Researcher: The target is a putative exodeoxyribonuclease 8 PDDEXK-like domain-containing protein from Lactobacillaceae, possibly one domain of it. The site is largely helical and mixes acidic and aromatic residues.

Target sequence: MAKRYMSNSVYQYFLKCEANALFNLENPSIDEEPATPLLVGNYVHSYFESVESHESFVNKYSQFKNSSGKVKDLIHTKKGLRSDFQTAENMIKRLDDDDLFQYFYNDEDCEKESIVTGNMFGVPWKGKIDSLNVQKGYFCDIKTVDDLNKKHWSVDDHQWVSFFKDRHYATQMGMYKKMLQGMYHKPFSCYVFAVDKTQGNGLAAIEVPFEDMTEAVTSVEEHLPRVVQVEKHEAEPTRCEHCEYCKSTRQLTGFITDPEELIY

Starting nanobody: QVKLQESGGGLVQPGGSLRLSCASSVPISSFSAMGWYRQAPGKQRELVAGIIRSGYIIYADSVKGRFTISRDDAKNTVFLQMNSLTTEDTAVYYCNARNTRRGRREKYWGQGTQVTVSS

Here is the predicted structure of the unmutated complex.
């Protein structure tokens, strides 16, 4: 019997909208051309994994076959790389030319795209680490973002926050750190290298604070039992009423008299 | 060819200081990183301090606050100022320089200089 694993992405989807997350878990993409931001991120990650991995990625998505059988080049046009992947090439060059990134990410003891697993709060959990250095006790993660300097409104905190907090990266990194400590019985530092899609391809190197990861892991411990209940159909999923799934499945329950209620 | 030459080692009493130098035959700005490693008898070679071309500095926990790495690009030299030495600092100290890129890992080592801390 195949083991089911929780992952950070699945966990985060449940926190955003339980109804949407449960629907997607039970109805995996049947038909799907991946979203462009996902492809751009994987373009960059595969480059830093190996030449072979990058060639395989480019070949696969240059000849993408959708569920209707049509073959499509998601990477190129007749003129060359699509603009999103030219941006990906620029981001790669910025990282590839950076000495701090190279020192940590490409140390001789680093292993790329390492699978980590653990029994986290009674739940099997799985992740994939971009670059792992067990001997020197650290791991690295690459994040591609739209703009490193952009503020993001946090509804929960009623304030503007960084991309890092907006995306809850301390949760992902904290769970990876905890699994690694369980596997290897030693502490690990976490370094996030971010590159943005602006014309200048800004860089950031973030040493993720231990406190932030600890707080995030405590939050997972607190919320994971509810996620499991919903996953097992032992509780009714909550609807966020803002996502595309909720929009497409909502029934009309009455009339509004102020159309300005439609904006938020 | 790239040559790294250490100097400044020797015999010193506990609590004393030494300053190591590593002269490079090529501009040190051509390396992505340089650093100092040490190897005591019967032990593996370990990082003591590193300096990235951008200026970022790394220290082993055992030397933080006592050792200072620095570089002088005009002299093509990297330094290690070692203060408050103890017998545990006795080792051969090696200068290292490297270029690390995807698909390219070049490392260069000096011959080493002996540091002996004895009472």
């Amino acid at each position: 019997m195949a083991k089911r694993y929780m992952s950070n992405s699945v966990y985060q989807y449940f926190l955003k909208c339980e109804a949407n997350a449960l629907f997607n878990l039970e109805n995996p993409s049947i038909d799907e051309e991946p979203a462009t931001p996902l492809l751009v991120g994987n373009y960059v990650h595969s480059y830093f994994e190996s030449v072979e991995s990058h060639e395989s990625f480019v070949n696969k998505y240059s000849q993408f076959k959708n569920s209707s059988g049509k073959v499509k080049d998601l990477i190129h046009t007749k003129k060359g790389l699509r603009s999103d992947f030219q941006t990906a090439e620029n981001m790669i060059k910025r990282l590839d030319d950076d000495d701090l990134f190279q020192y940590f990410y490409n140390d001789e003891d680093c292993e790329k795209e390492s699978i980590v697993t653990g029994n986290m709060f009674g739940v099997p959990w799985k992740g994939k680490i971009d670059s792992l250095n067990v001997q020197k006790g650290y791991f690295c993660d690459i994040k591609t973002v739209d703009d490193l300097n952009k503020k993001h409104w946090s509804v929960d905190d009623h304030q503007w926050v960084s991309f890092f907090k907006d995306r809850h990266y301390a949760t992902q990194m904290g769970m990876y750190k905890k699994m690694l400590q369980g596997m290897y019985h030693k502490p690990f530092s976490c370094y996030v290298f971010a590159v943005d899609k602006t014309q200048g391809n800004g860089l950031a190197a973030i040493e993720v604070p231990f406190e932030d990861m600890t707080e995030a892991v405590t939050s997972v411990e607190e919320h994971l039992p509810r996620v499991v209940q919903v996953e097992k159909h032992e509780a009714e999923p909550t609807r966020c009423e803002h996502c595309e799934y909720c929009k497409s499945t909502r029934q009309l329950t009455g009339f509004i008299t102020d159309p300005e209620e439609l904006i938020y | 060819q790239v040559k790294l030459q250490e100097s400044g080692g020797g015999l010193v009493q506990p609590g004393g200081s030494l300053r190591l130098s590593c002269a490079s035959s090529v501009p040190i700005s051509s390396f992505s990183a340089m650093g100092w490693y040490r190897q005591a008898p019967g032990k593996q070679r370990e990082l003591v301090a590193g300096i990235i071309r951008s200026g970022y500095i790394i220290y082993a926990d055992s030397v933080k606050g006592r050792f200072t790495i620095s570089r002088d690009d005009a002299k093509n030299t990297v330094f290690l100022q070692m203060n408050s030495l103890t017998t545990e600092d006795t080792a051969v100290y090696y200068c290292n320089a490297r270029n690390t890129r995807r698909g390219r890992r070049e490392k260069y080592w000096g011959q080493g200089t002996q540091v002996t801390v004895s009472s």

Modeller: Every structure here, like every gain, loss or tie, is computed rather than measured. Numbering is sequential along each chain, not an antibody scheme. Initially, the binder's CDR2 loop covers target Asp99, Leu100, Tyr103 and Phe104, while CDR3 forms salt bridges with target Asp107 and Glu108.

Researcher: How would Ser54 to Arg in CDR2 change the binder's engagement?

Modeller: It greatly weakens predicted engagement. Serine only grazes target Asp99, and arginine leaves no reliable pose despite its complementary charge. The contacts don't explain why.

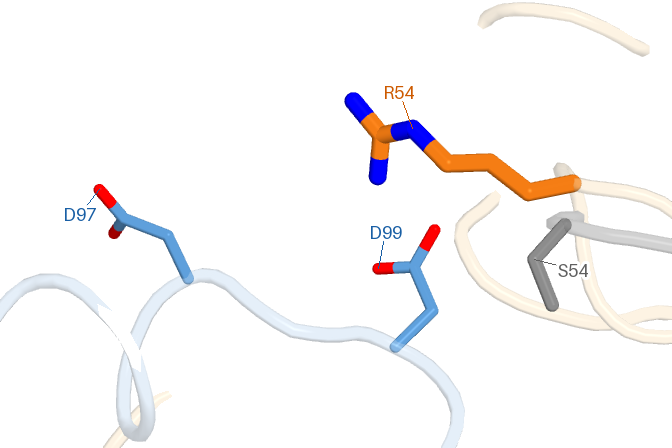
Ser54 to Arg near target Asp97 and Asp99, with the old side chain gray, the new orange and target residues blue. Each close-up shows one of several predicted models, with close polar atoms joined by dashes; only those that persist from model to model count as bonds in the text.

Researcher: With Arg53 to Gln in CDR2 and Arg101 to Ala in CDR3, which way would binding move?

Modeller: Sharply downward, in the prediction. Arg53 forms a salt bridge with target Asp99, whereas Arg101 only brushes target Asp97 and Gln102. The variant's placement is uncertain, plausibly because that bridge is gone, though neither substitution is isolated.

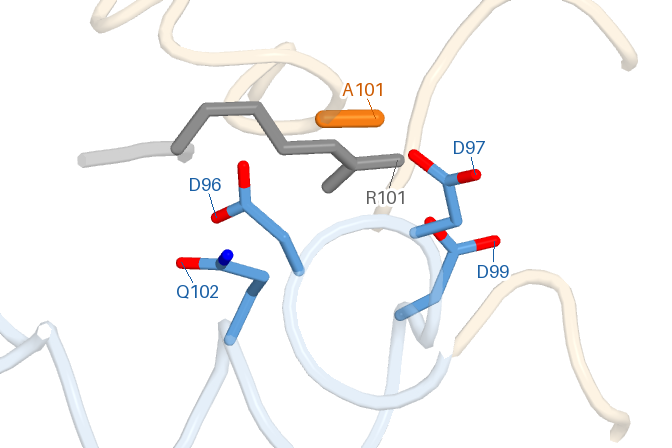
Arg101 to Ala, overlaid on the earlier pose, with target Asp96, Asp97, Asp99 and Gln102.

Researcher: Are Arg102 to Phe and Lys107 to Arg, both in CDR3, likely to hurt?

Modeller: Yes, they are predicted to hurt. Arg102 skims target Tyr47, Asp96 and Gln102, and Lys107 pairs with target Glu108. Although position 107 stays positive, no dependable pose emerges.

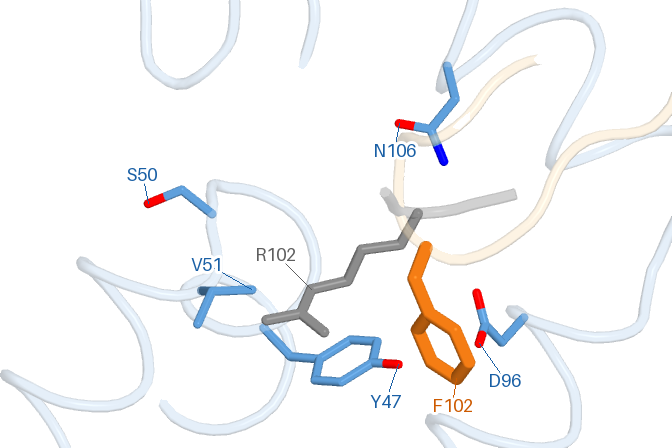
Arg102 to Phe, overlaid on the earlier pose, with target Tyr47, Ser50, Val51, Asp96 and Asn106.

Researcher: How would Lys107 to Asp change engagement?

Modeller: It strengthens modelled engagement, and this becomes the working design. The salt bridge to target Glu108 gives way to neighbouring negative charges, and binder Arg98 stops packing against target Tyr103. However, binder Arg105 now pairs with that glutamate, which may outweigh both costs.

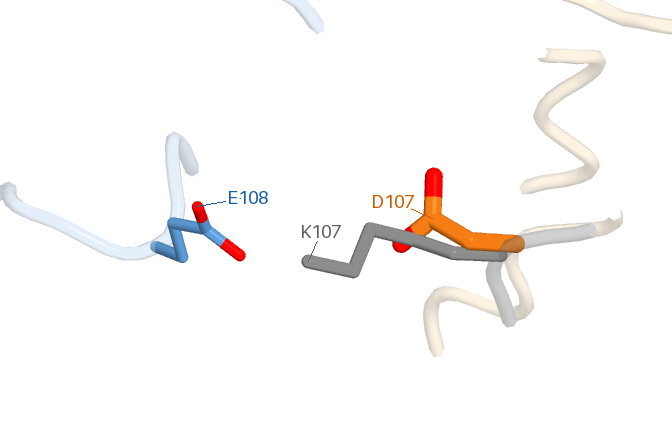
Lys107 to Asp beside target Glu108.

Researcher: If the working design acquires Arg53 to Ile and, in CDR3, Arg98 to Thr, where does binding go?

Modeller: Predicted binding falls steeply, with no convincing pose. Arg98 by now only grazes target Tyr103 and Asp107, so losing Arg53's bridge to target Asp99 seems the likelier cause.

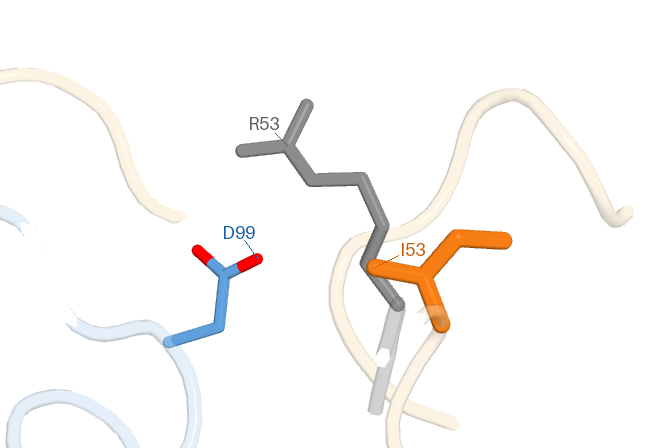
Arg53 to Ile beside target Asp99.

Researcher: Is Arg53 to Trp alone likely to hurt?

Modeller: Yes, it is expected to hurt badly. Tryptophan offers packing surface but cannot form a salt bridge with target Asp99, and the pose becomes uncertain. This trial isolates the position and suggests that arginine's charge, shape or both matter.

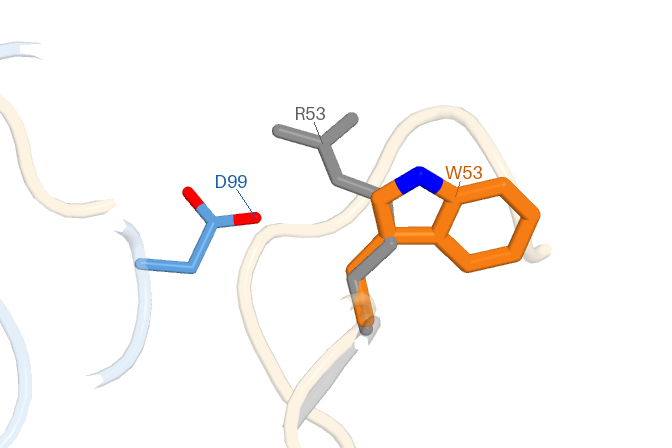
Arg53 to Trp beside target Asp99.

Researcher: What would Ser32 to Arg in CDR1, with Arg102 to Lys, do to engagement?

Modeller: They weaken computed engagement. Serine rests against target Asp99; arginine adds a salt bridge there, hydrogen bonds to the backbone of target Asp96 and Asp97, and further packing. Meanwhile, position 102 loses its faint contact with target Asp96, and binder Thr100 leaves target Gln102. Extra contacts at one position don't guarantee a better design.

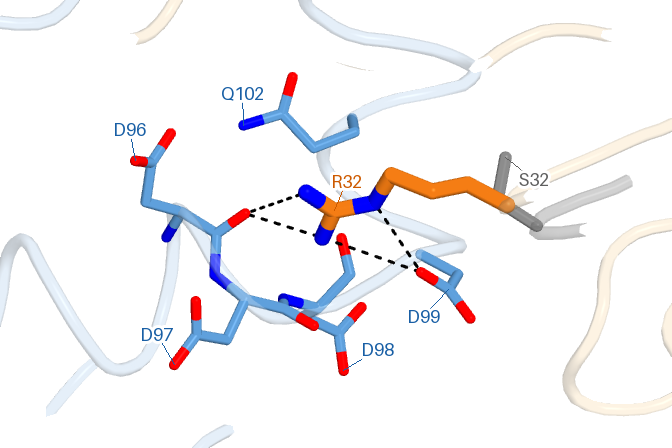
Ser32 to Arg among target Asp96, Asp97, Asp98, Asp99 and Gln102.

Researcher: Which direction would binding move with Glu106 to Lys in CDR3?

Modeller: Downward, by prediction. Neither side chain keeps a steady contact with the target, so the contacts offer no explanation.

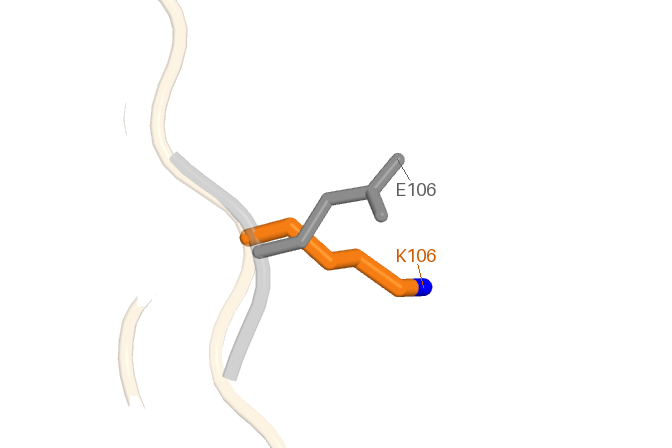
Glu106 to Lys, with no target residue close enough to draw.

Researcher: Would Ile52 to Phe in CDR2 harm the interaction?

Modeller: Yes, the predicted harm is large. Isoleucine nestles against target Asp99, Leu100 and Tyr103. Phenylalanine yields no trustworthy pose, perhaps because its ring is too bulky there.

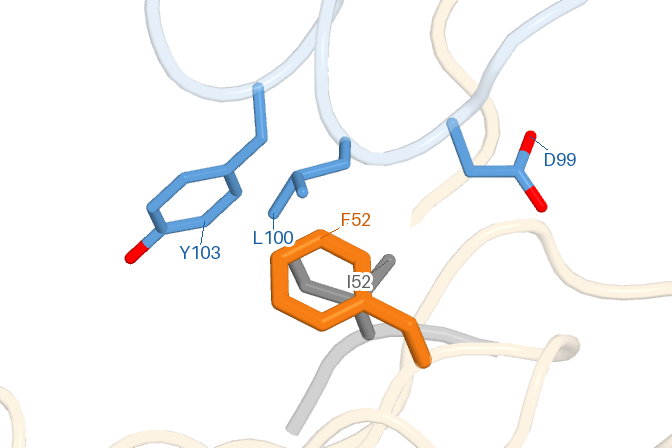
Ile52 to Phe with target Asp99, Leu100 and Tyr103.

Researcher: How would Ser32 to Lys affect engagement?

Modeller: It greatly weakens modelled engagement. Serine contacts target Asp99, but with lysine the binder cannot be placed reliably. A long side chain may fit poorly despite its attractive charge.

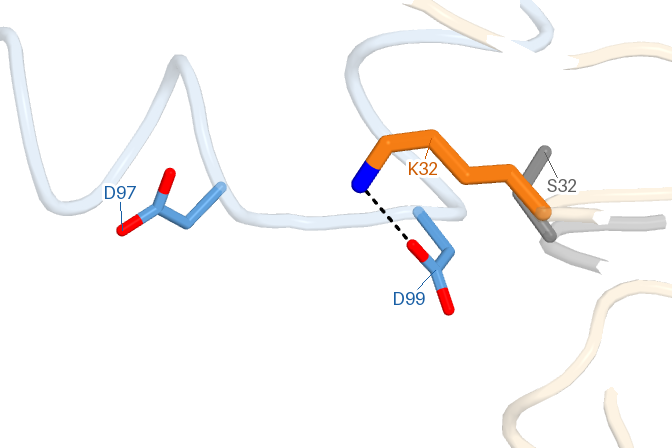
Ser32 to Lys near target Asp97 and Asp99.

Researcher: Where would Ser32 to Leu with Arg53 to Asp take binding?

Modeller: Far downward, in the prediction. Both original residues contact target Asp99, and the variant has no clear pose. Offering that carboxylate a greasy side chain and a like charge probably suits it poorly.

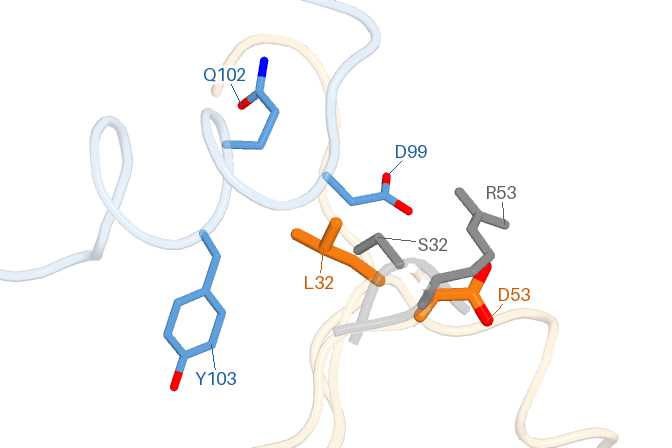
Ser32 to Leu and Arg53 to Asp with target Asp99, Gln102 and Tyr103.

Researcher: Are Ile58 to Asp in CDR2 and Gly103 to Ile in CDR3 likely to hurt?

Modeller: No, they are predicted to help, and both are carried forward. Ile58 lies against target Tyr103 and Phe104; aspartate keeps the tyrosine contact and adds a hydrogen bond to it. Gly103 merely brushes target Asp96, whereas isoleucine packs against target Phe48 and Ser50. Binder Leu47, Thr100 and Arg102 also gain contacts with target Lys136, Asn106 and Val51, respectively. Neither substitution can take sole credit.

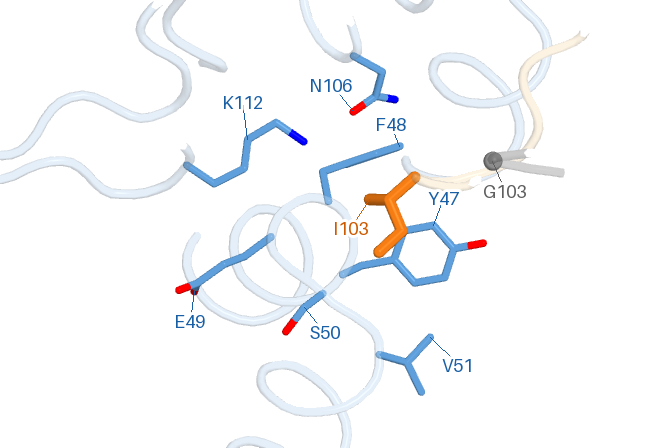
Gly103 to Ile with nearby target residues including Tyr47, Phe48, Ser50 and Val51.

Researcher: How would Tyr56 to Phe in CDR2, with Glu106 to Lys, change engagement?

Modeller: They weaken predicted engagement. Either ring covers target Leu100 and Phe104, and position 106 still makes no steady contact. Glu106 to Lys is unfavorable alone, so the missing hydroxyl need not be responsible.

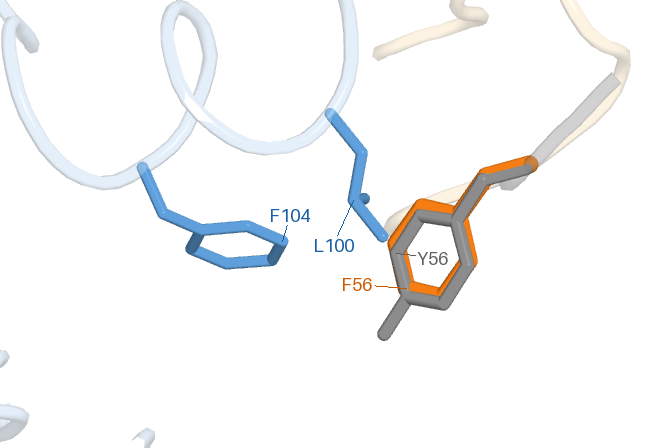
Tyr56 to Phe with target Leu100 and Phe104.

Researcher: If the working design acquires Ser32 to Asn and, in CDR2, Ile57 to Ala, which way does binding move?

Modeller: Upward, by prediction, and both substitutions stay. Asparagine's short amide hydrogen-bonds to target Asp99, where serine only packs. That may explain the gain, though position 57 could contribute indirectly despite lacking steady target contact before or after.

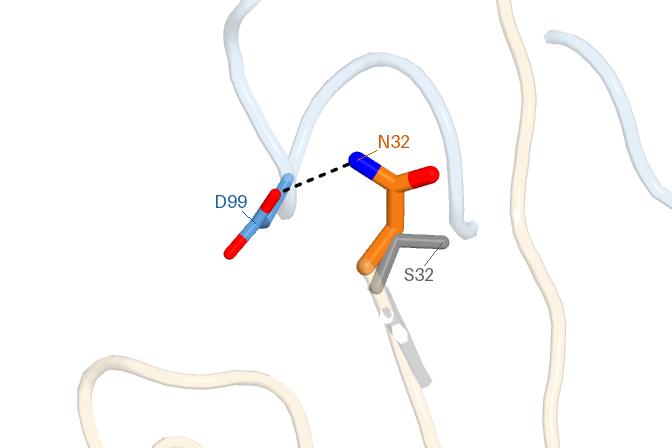
Ser32 to Asn beside target Asp99.

Researcher: Is Ile52 to Leu likely to hurt?

Modeller: No, predicted binding stays about the same, and the working design keeps isoleucine. The similarly sized leucine also meets target Asp99, Leu100 and Tyr103. Other contacts reshuffle: for example, target Glu108 loses its bridge to binder Arg105 but gains binder Arg98 and Tyr37 as partners.

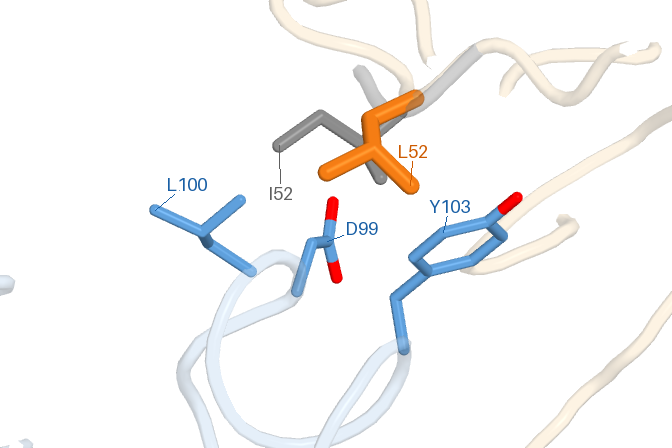
Ile52 to Leu with target Asp99, Leu100 and Tyr103.

Researcher: What would Arg53 to Ala with Tyr56 to Arg do to engagement?

Modeller: They weaken computed engagement severely, leaving no credible pose. Alanine cannot bridge to target Asp99, and a charged chain replaces the ring over hydrophobic target Leu100 and Phe104. Either could be costly.

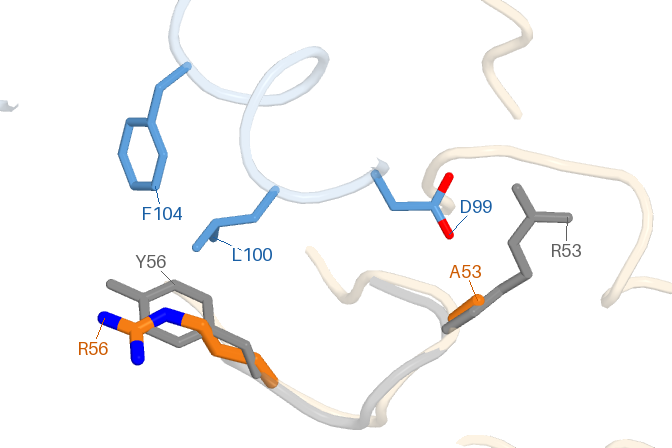
Tyr56 to Arg and Arg53 to Ala with target Asp99, Leu100 and Phe104.

Researcher: Where would Asp58 to Tyr with Arg98 to Tyr send binding?

Modeller: Steeply downward, as modelled. Both tyrosines pack against target Tyr103, but Asp58's hydrogen bond to it disappears, as does Arg98's current bridge to target Asp107. Binder Arg105 switches from target Glu108 to Asp107. Aromatic packing apparently fails to replace those polar links.

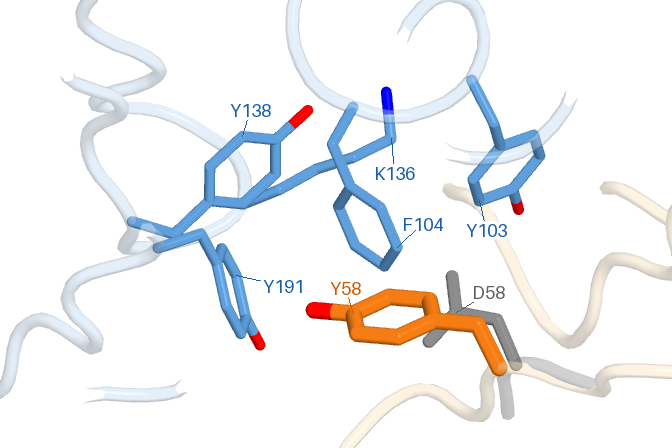
Asp58 to Tyr with target Tyr103, Phe104, Lys136, Tyr138 and Tyr191.

Researcher: Which design is best overall?

Modeller: The one carrying Ser32 to Asn, Ile57 to Ala, Ile58 to Asp, Gly103 to Ile and Lys107 to Asp. It is predicted to bind far better than the start, with a confidently modelled interface.

Final sequence: QVKLQESGGGLVQPGGSLRLSCASSVPISSFNAMGWYRQAPGKQRELVAGIIRSGYADYADSVKGRFTISRDDAKNTVFLQMNSLTTEDTAVYYCNARNTRRIRREDYWGQGTQVTVSS

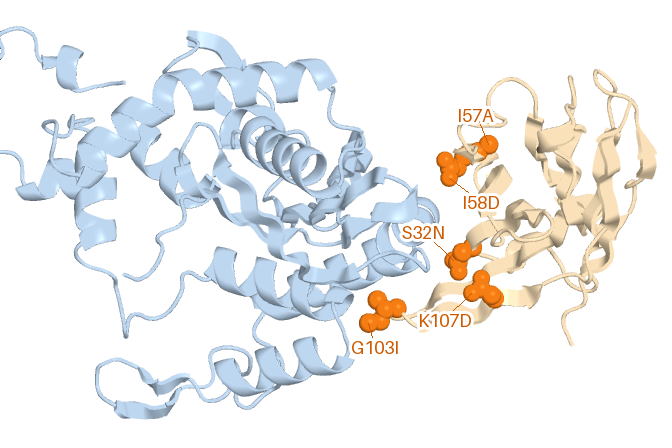
The final complex, with the target pale blue, the binder pale orange and side chains that differ from the start as orange spheres.

Researcher: What does this target want from a binder?

Modeller: The predictions favor meeting target Asp99 with arginine at binder position 53 and a short polar residue, such as asparagine, at 32. Over target Leu100, Tyr103 and Phe104, they favor isoleucine or leucine at 52, an aromatic ring at 56 and a hydrogen-bonding aspartate at 58. In CDR3, they favor Ile103 against target Phe48 and Ser50, Arg98 and Arg105 paired with target Asp107 and Glu108, and aspartate over lysine at binder position 107. Support for binder Asn32, Tyr56, Asp58, Arg98 and Ile103 comes from paired substitutions, and for Arg105 from contacts alone.

They argue against replacing binder Arg53, placing phenylalanine at 52, or adding long positive side chains at 32, 54 or 106. Acidic as this site is, it appears to reward positive charge only where the geometry fits.